# Tuning an antibody Fv against a Natrinema MarR family protein

The target is a MarR family protein from Natrinema.

Target sequence: MSKKSEAESAASSTEEPRPLPEQRFHRLSDLSPSAKFVYKVLCDEGALTQDAITDRTLLPKRTVRYALAKLDQADLVEQRPCIRDARTQYYSPRPIERPDTE

Starting Fv, numbered sequentially along each chain: VH: QVQLVQSGAEVKKPGSSVKVSCKASGYTFTRYYINWVRQAPGQGLEWMGRVHPNAGVTDYAEKFKKRVTITADKSTSTAYMELSSLRSEDTAVYYCARLSRYLYGLDYWGQGTLVTVSS VL: EIVLTQSPDFQSVTPKEKVTITCSANSAIYSLYWYQQKPDQSPKLWVHGVSNLASGVPSRFSGSGSGTDFTLTINSLEAEDAATYYCHHYSSNTSTFGGGTKVEIK

The two are predicted to dock like this:
């Protein structure tokens, strides 16, 4: 089995550039109140697992999972594997920026 | 190079189910929603639903919510759409399409799968 | 629920003439997408974010609009532009297409 093949596919040049912080602001504005709340908690607390987010927000586990999927599609969070258990993911917020109105 | 390859055409009887596959390659499968869109002969595009392959989270169009199941298998980089209780009006070409994370449009489409429902 | 209404359903246009396709939403939306589909082919992303041409789309195409009213324009129709064009709106929990506009060469 070739790691080059797997790494080549995963590192494909088809990875897109990231949206700008102002674009992320607009994407967040379209999300549910619970997704906005999860994002805010991540901004205040830093990197958290899904279980930690559930504990901090008191939202149902299904609600947090749904919120994180929407935040991920919007490029509002970054996922990184836990050092101790690669199957556990930490979520960190990506910055937003309000459009300049002045 | 991003590619979405769908399973072949199917002929089905009313009341049965169909499961169409969509195998992705050339990108990180778990990072992108896969959408399902159908097109009846001579008609427009109709969105059915989507799945986040990593989380398994789905959204369904209200019209299909009771009959469609959209899933993803991370180990094979394959998405599936299953439509149950088929009727003649379900005869259509079924497409899978990737939702761009940057553009937010459907940037790559499968070749389409013709499903024919006839008695 | 967002509903997109395209107009006209069909137009036949003399080569080199201007084509205008409209898409109206039933309530204000921030973004709109356009797709081109030729017979027996999959749709192709044509315009994203209202006015940004997808890779490989000729500069004779332009998108514009805001709020509820959006337009796709071909400033000088070429033979290869004969196709059906669909507008599309993506939201966090739903997605919807306009009914399509078929453009033919007269």
């Amino acid at each position: 089995m070739s790691k080059k093949s797997e790494a080549e596919s995963a590192a494909s040049s088809t990875e897109e550039p990231r949206p700008l912080p102002e674009q992320r602001f607009h994407r967040l504005s379209d999300l549910s109140p619970s997704a906005k709340f999860v994002y805010k908690v991540l901004c205040d607390e830093g990197a958290l697992t899904q279980d930690a987010i559930t504990d901090r927000t008191l939202l149902p586990k299904r609600t947090v999972r749904y919120a994180l999927a929407k935040l991920d599609q919007a490029d509002l969070v970054e996922q990184r594997p836990c050092i101790r258990d690669a199957r556990t993911q930490y979520y960190s917020p990506r910055p937003i920026e309000r459009p300049d109105t002045e | 190079q991003v590619q979405l390859v769908q399973s072949g055409a199917e002929v089905k009887k009313p009341g049965s189910s169909v499961k169409v596959s969509c195998k992705a390659s050339g990108y990180t499968f778990t990072r992108y929603y896969i959408n399902w869109v159908r097109q009846a002969p001579g008609q427009g595009l109709e969105w059915m639903g989507r799945v986040h392959p990593n989380a398994g989270v789905t959204d369904y169009a209200e019209k299909f919510k009771k009959r469609v199941t959209i899933t993803a298998d991370k180990s094979t980089s394959t998405a599936y759409m299953e439509l149950s209780s088929l009727r003649s009006e379900d005869t259509a070409v079924y497409y899978c399409a990737r939702l761009s994370r940057y553009l937010y449009g459907l940037d790559y489409w499968g070749q389409g799968t013709l499903v024919t429902v006839s008695s | 629920e967002i509903v997109l209404t395209q107009s006209p359903d069909f137009q036949s246009v003399t080569p080199k003439e201007k084509v205008t396709i409209t898409c109206s939403a039933n309530s204000a939306i921030y973004s709109l997408y356009w797709y081109q589909q030729k017979p027996d082919q999959s749709p192709k992303l044509w315009v994203h974010g209202v006015s940004n041409l997808a890779s490989g789309v000729p500069s004779r195409f332009s998108g514009s609009g805001s709020g509820t009213d959006f337009t796709l324009t071909i400033n000088s129709l070429e033979a290869e532009d004969a196709a059906t064009y669909y507008c599309h709106h993506y939201s966090s929990n739903t997605s919807t297409f306009g009914g399509g506009t078929k453009v033919e060469i007269k």

Every structure and outcome here reflects what a computational model expects of the interface, and none is a laboratory measurement.

## Trial 1: heavy-chain N54Q / light-chain S91R

The starting Fv is the first template, the best design so far. Its heavy-chain Asn54 hydrogen-bonds to target Gln79, while light-chain Ser91 grazes target Asp30. What happens when they become glutamine and arginine?

Prediction: Computed binding goes down sharply, and both replacements are dropped. The Fv can no longer be placed reliably, so there are no new contacts to explain the loss.

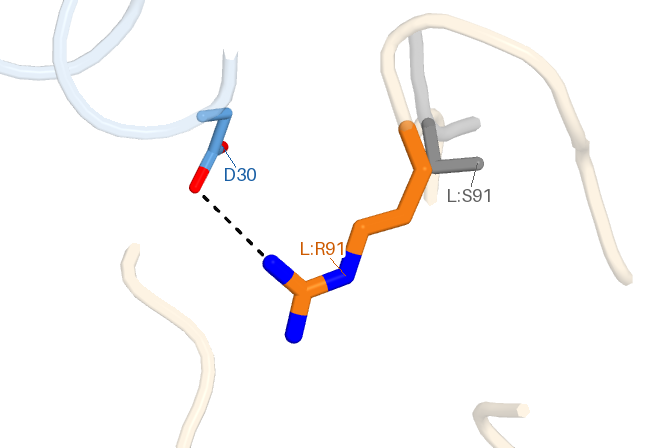
Light-chain S91R beside target Asp30, with the old side chain gray, the new one orange and the target blue. Only one of the repeated predictions is pictured each time, with dashes for its possible hydrogen bonds; the discussion ignores those that don't recur across predictions.

## Trial 2: heavy-chain Y104D / light-chain S92L

Heavy-chain Tyr104, in CDR-H3, rests against target Arg27, Gln73 and Ala74 and hydrogen-bonds to the Ala74 backbone. Light-chain Ser92 hydrogen-bonds to target Asp30 and Lys70. How do aspartate and leucine compare?

Prediction: The pair is expected to reduce affinity, so the template stays. Asp104 forms a salt bridge with target Arg27, while Leu92 meets target Leu31 and keeps the backbone bond to Lys70. These gains probably cannot repay the lost ring packing and hydrogen bonds.

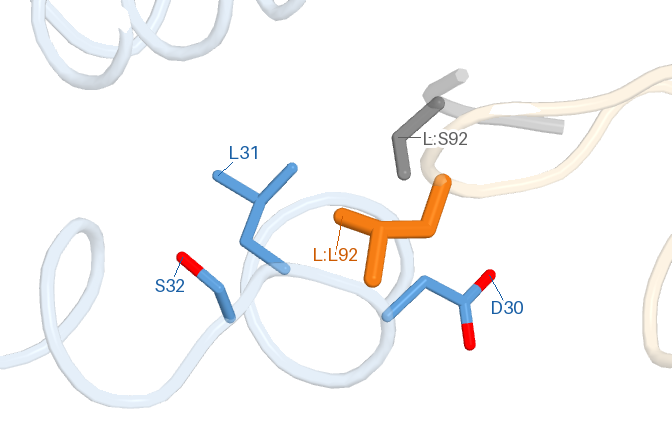
Light-chain S92L with target Asp30, Leu31 and Ser32.

## Trial 3: heavy-chain H52R/D107Y

Heavy-chain His52, in CDR-H2, touches target Ala69 and hydrogen-bonds to Asp72. Heavy-chain Asp107 lies near the like charge of target Glu16. What follows from arginine at 52 and an uncharged tyrosine at 107?

Prediction: Predicted affinity is far lower, and the pair is discarded. No dependable binding geometry emerges, leaving it unclear which replacement is responsible.

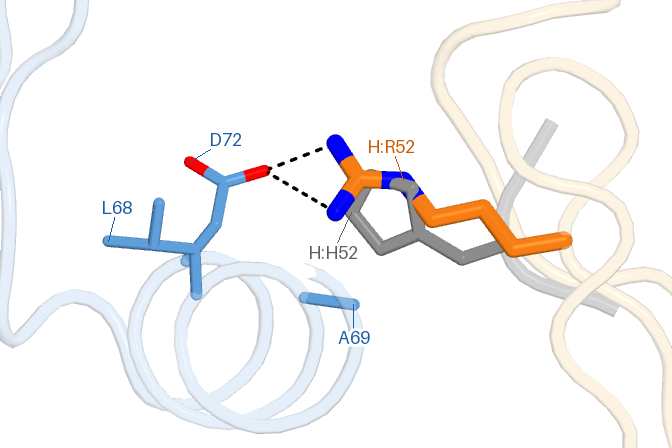
Heavy-chain H52R with target Leu68, Ala69 and Asp72.

## Trial 4: heavy-chain L99W / light-chain Y30F

Heavy-chain Leu99 sits against target Gln73, and light-chain Tyr30 both contacts and hydrogen-bonds to target His26. What comes of enlarging the first and removing the hydroxyl from the second?

Prediction: This is predicted to weaken binding greatly, and neither change is kept. The modelled complex becomes uncertain. Tryptophan may be too bulky here, but its effect is not isolated.

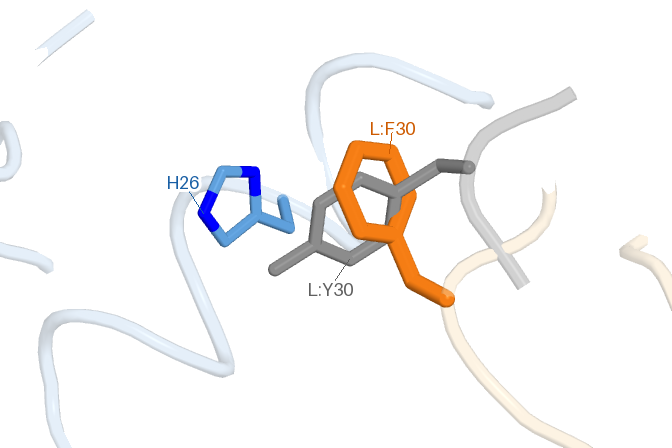
Light-chain Y30F beside target His26.

## Trial 5: heavy-chain V57Q

Heavy-chain Val57, in CDR-H2, nestles against Arg65, Tyr66 and Ala69 on a target helix. How does a longer, polar glutamine fare there?

Prediction: Computed binding falls steeply, so valine stays. The model finds no trustworthy arrangement, but this single replacement suggests that the patch prefers a compact, nonpolar side chain.

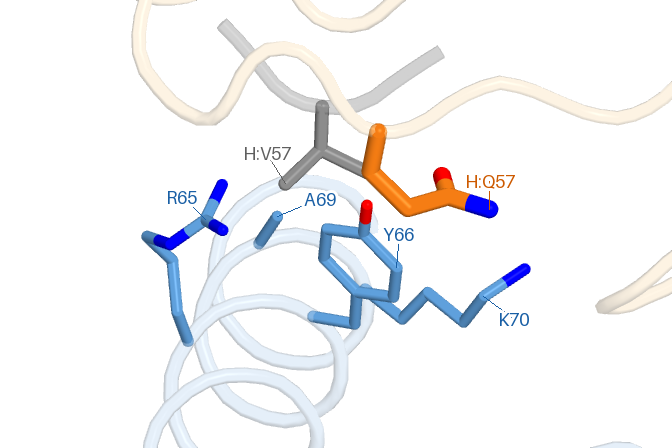
Heavy-chain V57Q with target Arg65, Tyr66, Ala69 and Lys70.

## Trial 6: heavy-chain V57I/Y102D

Heavy-chain Val57, against the same helix, grows into isoleucine. Heavy-chain Tyr102, which lies along the target loop from Glu16 to Pro19, becomes aspartate. Which way does binding move?

Prediction: Affinity is expected to be much lower, and the template stands. With the docking uncertain, any reason is tentative: aspartate gives up a broad ring and brings negative charge toward target Glu16, while isoleucine may crowd the helix.

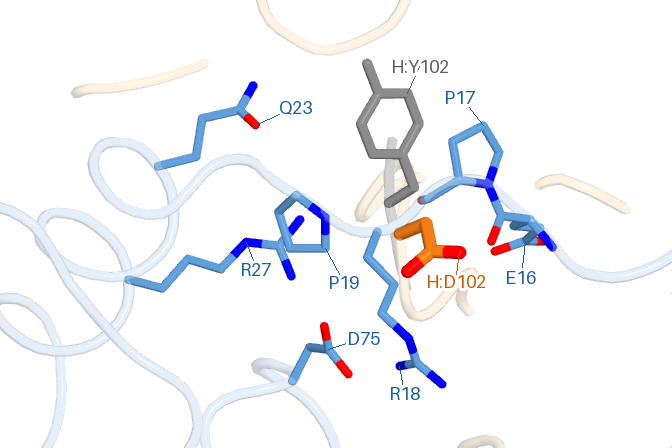
Heavy-chain Y102D with target Glu16 through Pro19, Arg27 and Asp75.

## Trial 7: heavy-chain H52F/Y102F

Heavy-chain His52 hydrogen-bonds to target Asp72, and heavy-chain Tyr102 covers target Glu16 through Pro19. What if both become phenylalanine, a ring without polar groups?

Prediction: The pair is predicted to weaken binding severely and is set aside. No reliable complex is available to inspect. Phenylalanine cannot replace histidine's hydrogen bond, a plausible cause, although the missing hydroxyl at 102 could also matter.

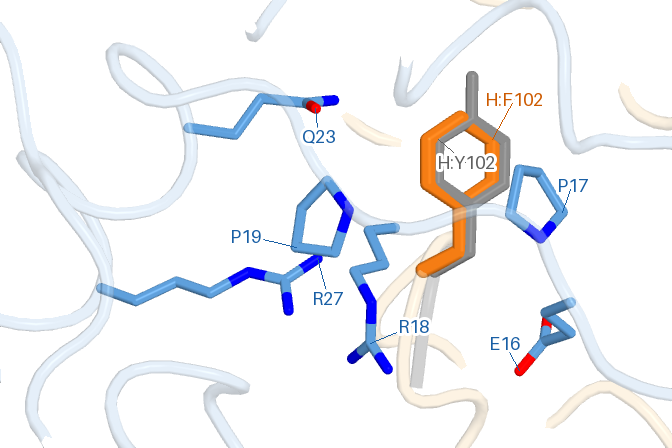
Heavy-chain Y102F with target Glu16 through Pro19, Gln23 and Arg27.

## Trial 8: heavy-chain Y104A

Heavy-chain Tyr104 spans target Arg27, Gln73 and Ala74. What does trimming it to alanine do?

Prediction: Predicted affinity is lower, so tyrosine remains. Ala104 only brushes target Arg27, and new packing between heavy-chain Tyr33 and target Lys70 does not compensate. Together with the earlier aspartate, this suggests that the site needs a large side chain to cover it.

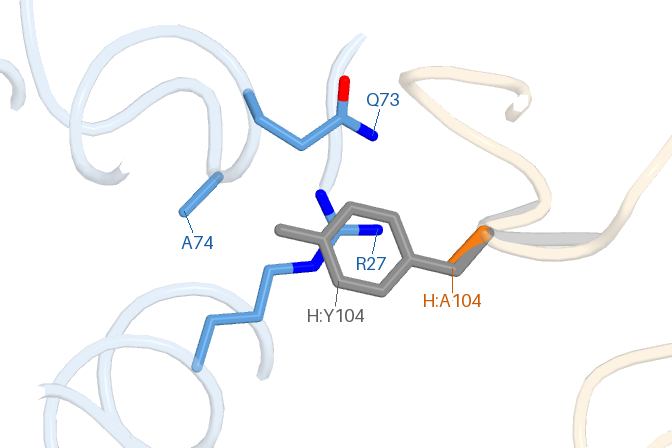
Heavy-chain Y104A with target Arg27, Gln73 and Ala74.

## Trial 9: heavy-chain A55W

Heavy-chain Ala55, in CDR-H2, hydrogen-bonds to target Arg65 through its backbone. How does the interface respond when its methyl group gives way to tryptophan's double ring?

Prediction: The replacement is expected to enhance affinity and enters the template. Trp55 lies against target Arg65, Leu68, Ala69 and Asp72 on the helix and reaches Tyr91 on a strand. It probably buries surface that alanine leaves uncovered, outweighing the lost backbone bond.

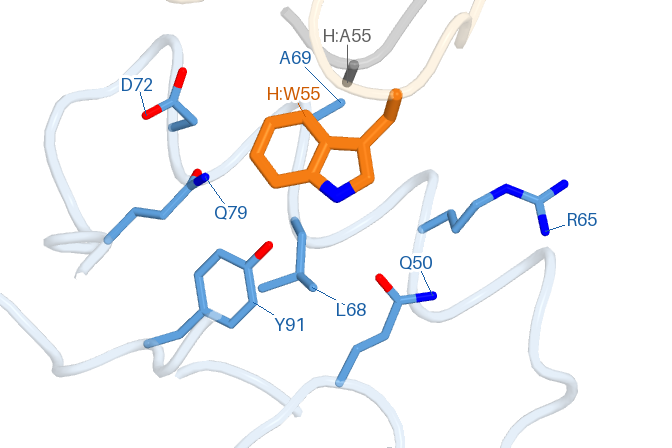
Heavy-chain A55W with target Arg65, Leu68, Ala69, Asp72 and Tyr91.

## Trial 10: heavy-chain Y32R/L99I

In the new template, heavy-chain Tyr32 leans on target Glu16 and hydrogen-bonds to it, while heavy-chain Leu99 contacts target Gln73. What do a positive arginine and a differently branched isoleucine bring?

Prediction: Computed binding goes far down, and both are rejected. Arg32 finds no lasting partner, and Ile99 scarcely reaches target Gln73. The Fv shifts, gaining hydrogen bonds to target Glu16 and Arg18 but losing others to Arg27, Tyr66 and Lys70. The original residues may help hold it in register.

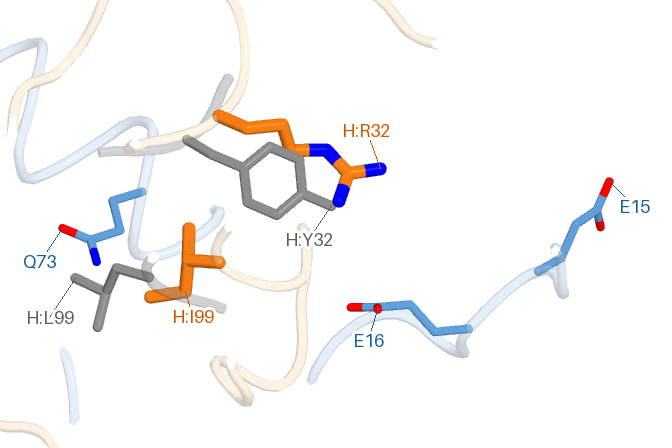
Heavy-chain Y32R/L99I with target Glu15, Glu16 and Gln73.

## Trial 11: heavy-chain L103S / light-chain Y30L

Heavy-chain Leu103 only skims target Glu16, and light-chain Tyr30 now has just a glancing contact with target His26. Does shrinking them to serine and leucine matter?

Prediction: Predicted affinity is higher, and both replacements are carried forward. Ser103 still skims target Glu16, while Leu30 has no consistent contact. Heavy-chain Arg101 is no longer near the like charge of target Arg18, which may help, but a hydrogen bond to target Tyr66 and packing on Pro19 also disappear. The contacts do not clearly explain the gain.

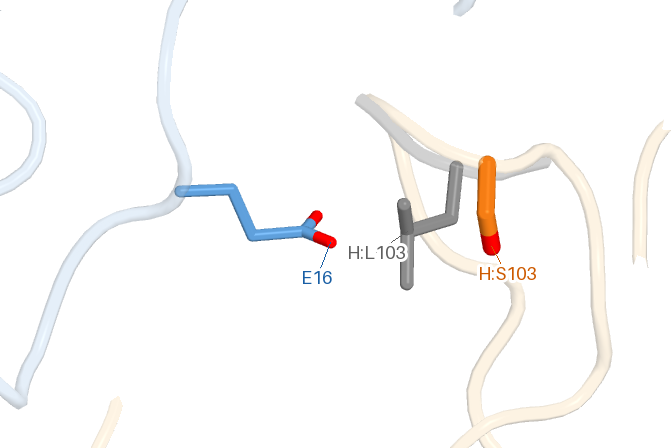
Heavy-chain L103S beside target Glu16.

## Trial 12: heavy-chain Y27W/R98L

Heavy-chain Tyr27 and Arg98 make marginal contact with target Thr14 and Glu16, respectively. What happens with tryptophan and leucine in their places?

Prediction: The pair is expected to reduce affinity substantially, leaving the template unchanged. Neither new residue holds on to the target. Other contacts appear, but heavy-chain Ser100 and Tyr104 lose hydrogen bonds, and heavy-chain Arg101 stops packing against target Asp72. One or both replaced residues may support the shape of the binding loops.

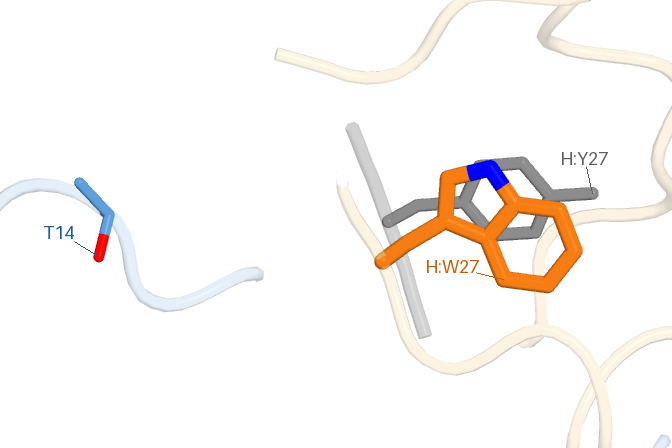
Heavy-chain Y27W beside target Thr14.

## Trial 13: heavy-chain Y33F / light-chain Y90S

Heavy-chain Tyr33, in CDR-H1, hydrogen-bonds to target Lys70 and rests on Gln73, which light-chain Tyr90 touches lightly. What results when the first loses its hydroxyl and the second its ring?

Prediction: Computed binding goes up, and both join the template. Phe33 fits against target Ala69, Lys70 and Gln73. Ser90 makes no stable contact, while light-chain Ser92 gains a backbone hydrogen bond to target Lys70. Broader packing at 33 may outweigh its lost hydrogen bond, though either replacement could account for the gain.

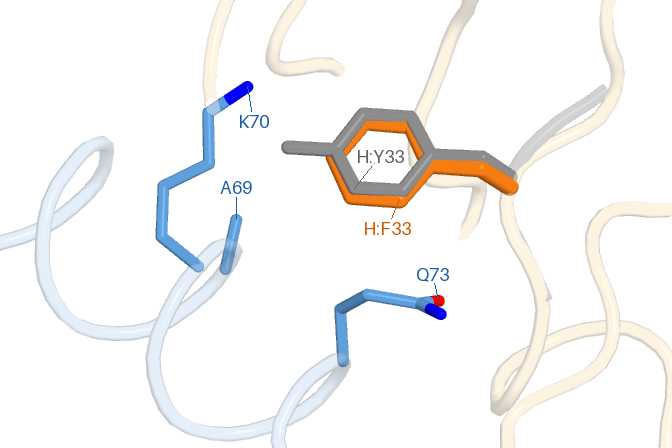
Heavy-chain Y33F with target Ala69, Lys70 and Gln73.

## Trial 14: heavy-chain H52R / light-chain S92Q

Heavy-chain His52 engages target Ala69 and Asp72, and light-chain Ser92 hydrogen-bonds to target Asp30 and Lys70. How do the longer arginine and glutamine perform?

Prediction: They are predicted to weaken binding markedly and are not adopted. Arg52 forms a salt bridge with target Asp72, and Gln92 reaches target Leu31 and Ser32. However, heavy-chain Trp55 loses its packing on target Ala69 and Asp72, as does heavy-chain Val57 on target Arg65. Arginine may displace its neighbours, which would also fit trial 3, though neither trial isolates it.

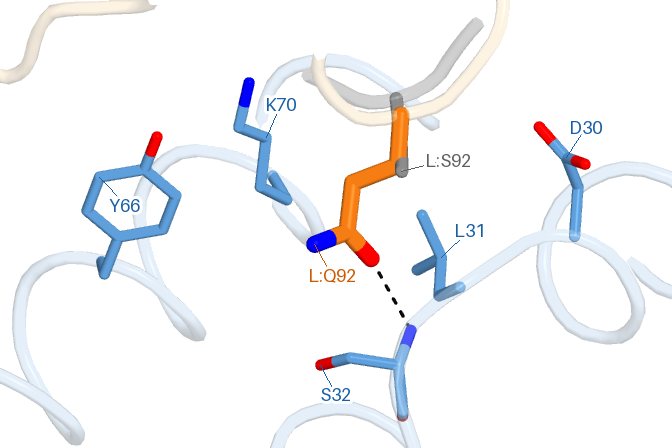
Light-chain S92Q with target Asp30, Leu31, Ser32 and Lys70.

## Trial 15: heavy-chain Y102E

Heavy-chain Tyr102 now covers target Glu16, Pro17 and Arg18, and its backbone bonds to target Arg27. What does glutamate do here?

Prediction: Computed binding goes down, so tyrosine is retained. Glu102 makes backbone bonds to target Glu16 and Arg27 and still contacts Pro17, but no longer packs against Arg18. Its charge sits near that of target Glu16. Repulsion and reduced coverage are likely causes, consistent with the aspartate in trial 6.

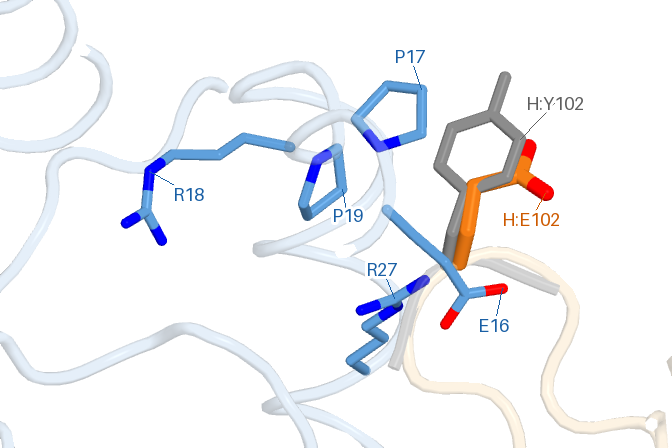
Heavy-chain Y102E with target Glu16 through Pro19 and Arg27.

## Trial 16: heavy-chain V57Y

Heavy-chain Val57 still sits against target Arg65, Tyr66 and Ala69. How does a large aromatic side chain fare at this position?

Prediction: Predicted affinity is far lower, and valine stays. Tyr57 touches target Tyr66, Ala69 and Lys70 and hydrogen-bonds to the lysine, but leaves Arg65. As with glutamine, and possibly isoleucine, a side chain larger than valine seems to fit poorly.

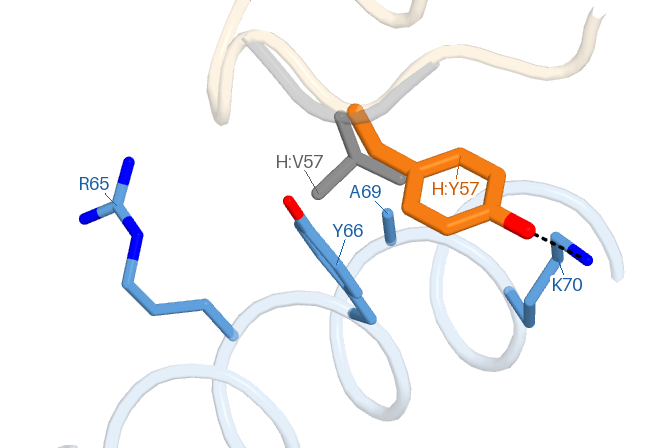
Heavy-chain V57Y with target Arg65, Tyr66, Ala69 and Lys70.

## Trial 17: heavy-chain R101Y

Heavy-chain Arg101, in CDR-H3, forms salt bridges with target Asp72 and Asp75, while its backbone bonds to target Glu16 and Arg27. What if tyrosine takes its place?

Prediction: The replacement is expected to reduce affinity and is dropped. Tyr101 keeps the backbone bonds but settles against target Glu16, and light-chain Leu30 picks up target His26. Losing the charge pairing with the aspartates probably costs more than these contacts return.

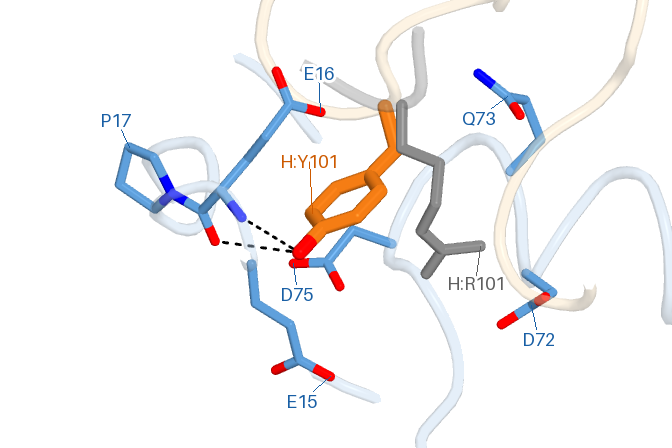
Heavy-chain R101Y with target Glu16, Asp72, Gln73 and Asp75.

## The resulting design

The best design combines heavy-chain Y33F/A55W/L103S with light-chain Y30L/Y90S. Its predicted affinity is far higher than that of the starting Fv, and its interface is modelled with confidence.

Final sequence: VH: QVQLVQSGAEVKKPGSSVKVSCKASGYTFTRYFINWVRQAPGQGLEWMGRVHPNWGVTDYAEKFKKRVTITADKSTSTAYMELSSLRSEDTAVYYCARLSRYSYGLDYWGQGTLVTVSS VL: EIVLTQSPDFQSVTPKEKVTITCSANSAILSLYWYQQKPDQSPKLWVHGVSNLASGVPSRFSGSGSGTDFTLTINSLEAEDAATYYCHHSSSNTSTFGGGTKVEIK

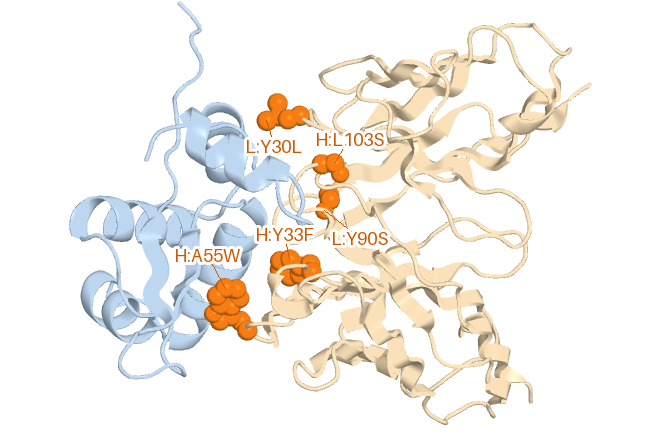
The whole final complex, with the target pale blue, the binder pale orange and side chains that differ from the start as orange spheres.

## What this target wants from a binder

The predictions favor close packing along the target helix from Arg65 to Ala74. The clearest gain comes from tryptophan at heavy-chain 55, alongside a compact valine at 57 and a broad tyrosine at 104. Phenylalanine at heavy-chain 33 also appears to suit this helix, although it and the smaller residues at heavy-chain 103 and light-chain 30 and 90 are supported only by paired replacements.

They also favor a positive heavy-chain Arg101 facing target Asp72 and Asp75, and an uncharged, aromatic heavy-chain Tyr102 along the target's Glu16 loop. Heavy-chain Tyr32, His52 and Asp59 and light-chain Ser92 supply further polar contacts in the final model.

The predictions argue against enlarging heavy-chain 57, putting an acid at 102, shrinking 104 or removing the charge at 101. Paired trials also suggest caution at heavy-chain 27, 32, 52, 98 and 99. A new salt bridge or hydrogen bond is not enough to raise predicted affinity in the trials where it comes at the expense of established packing.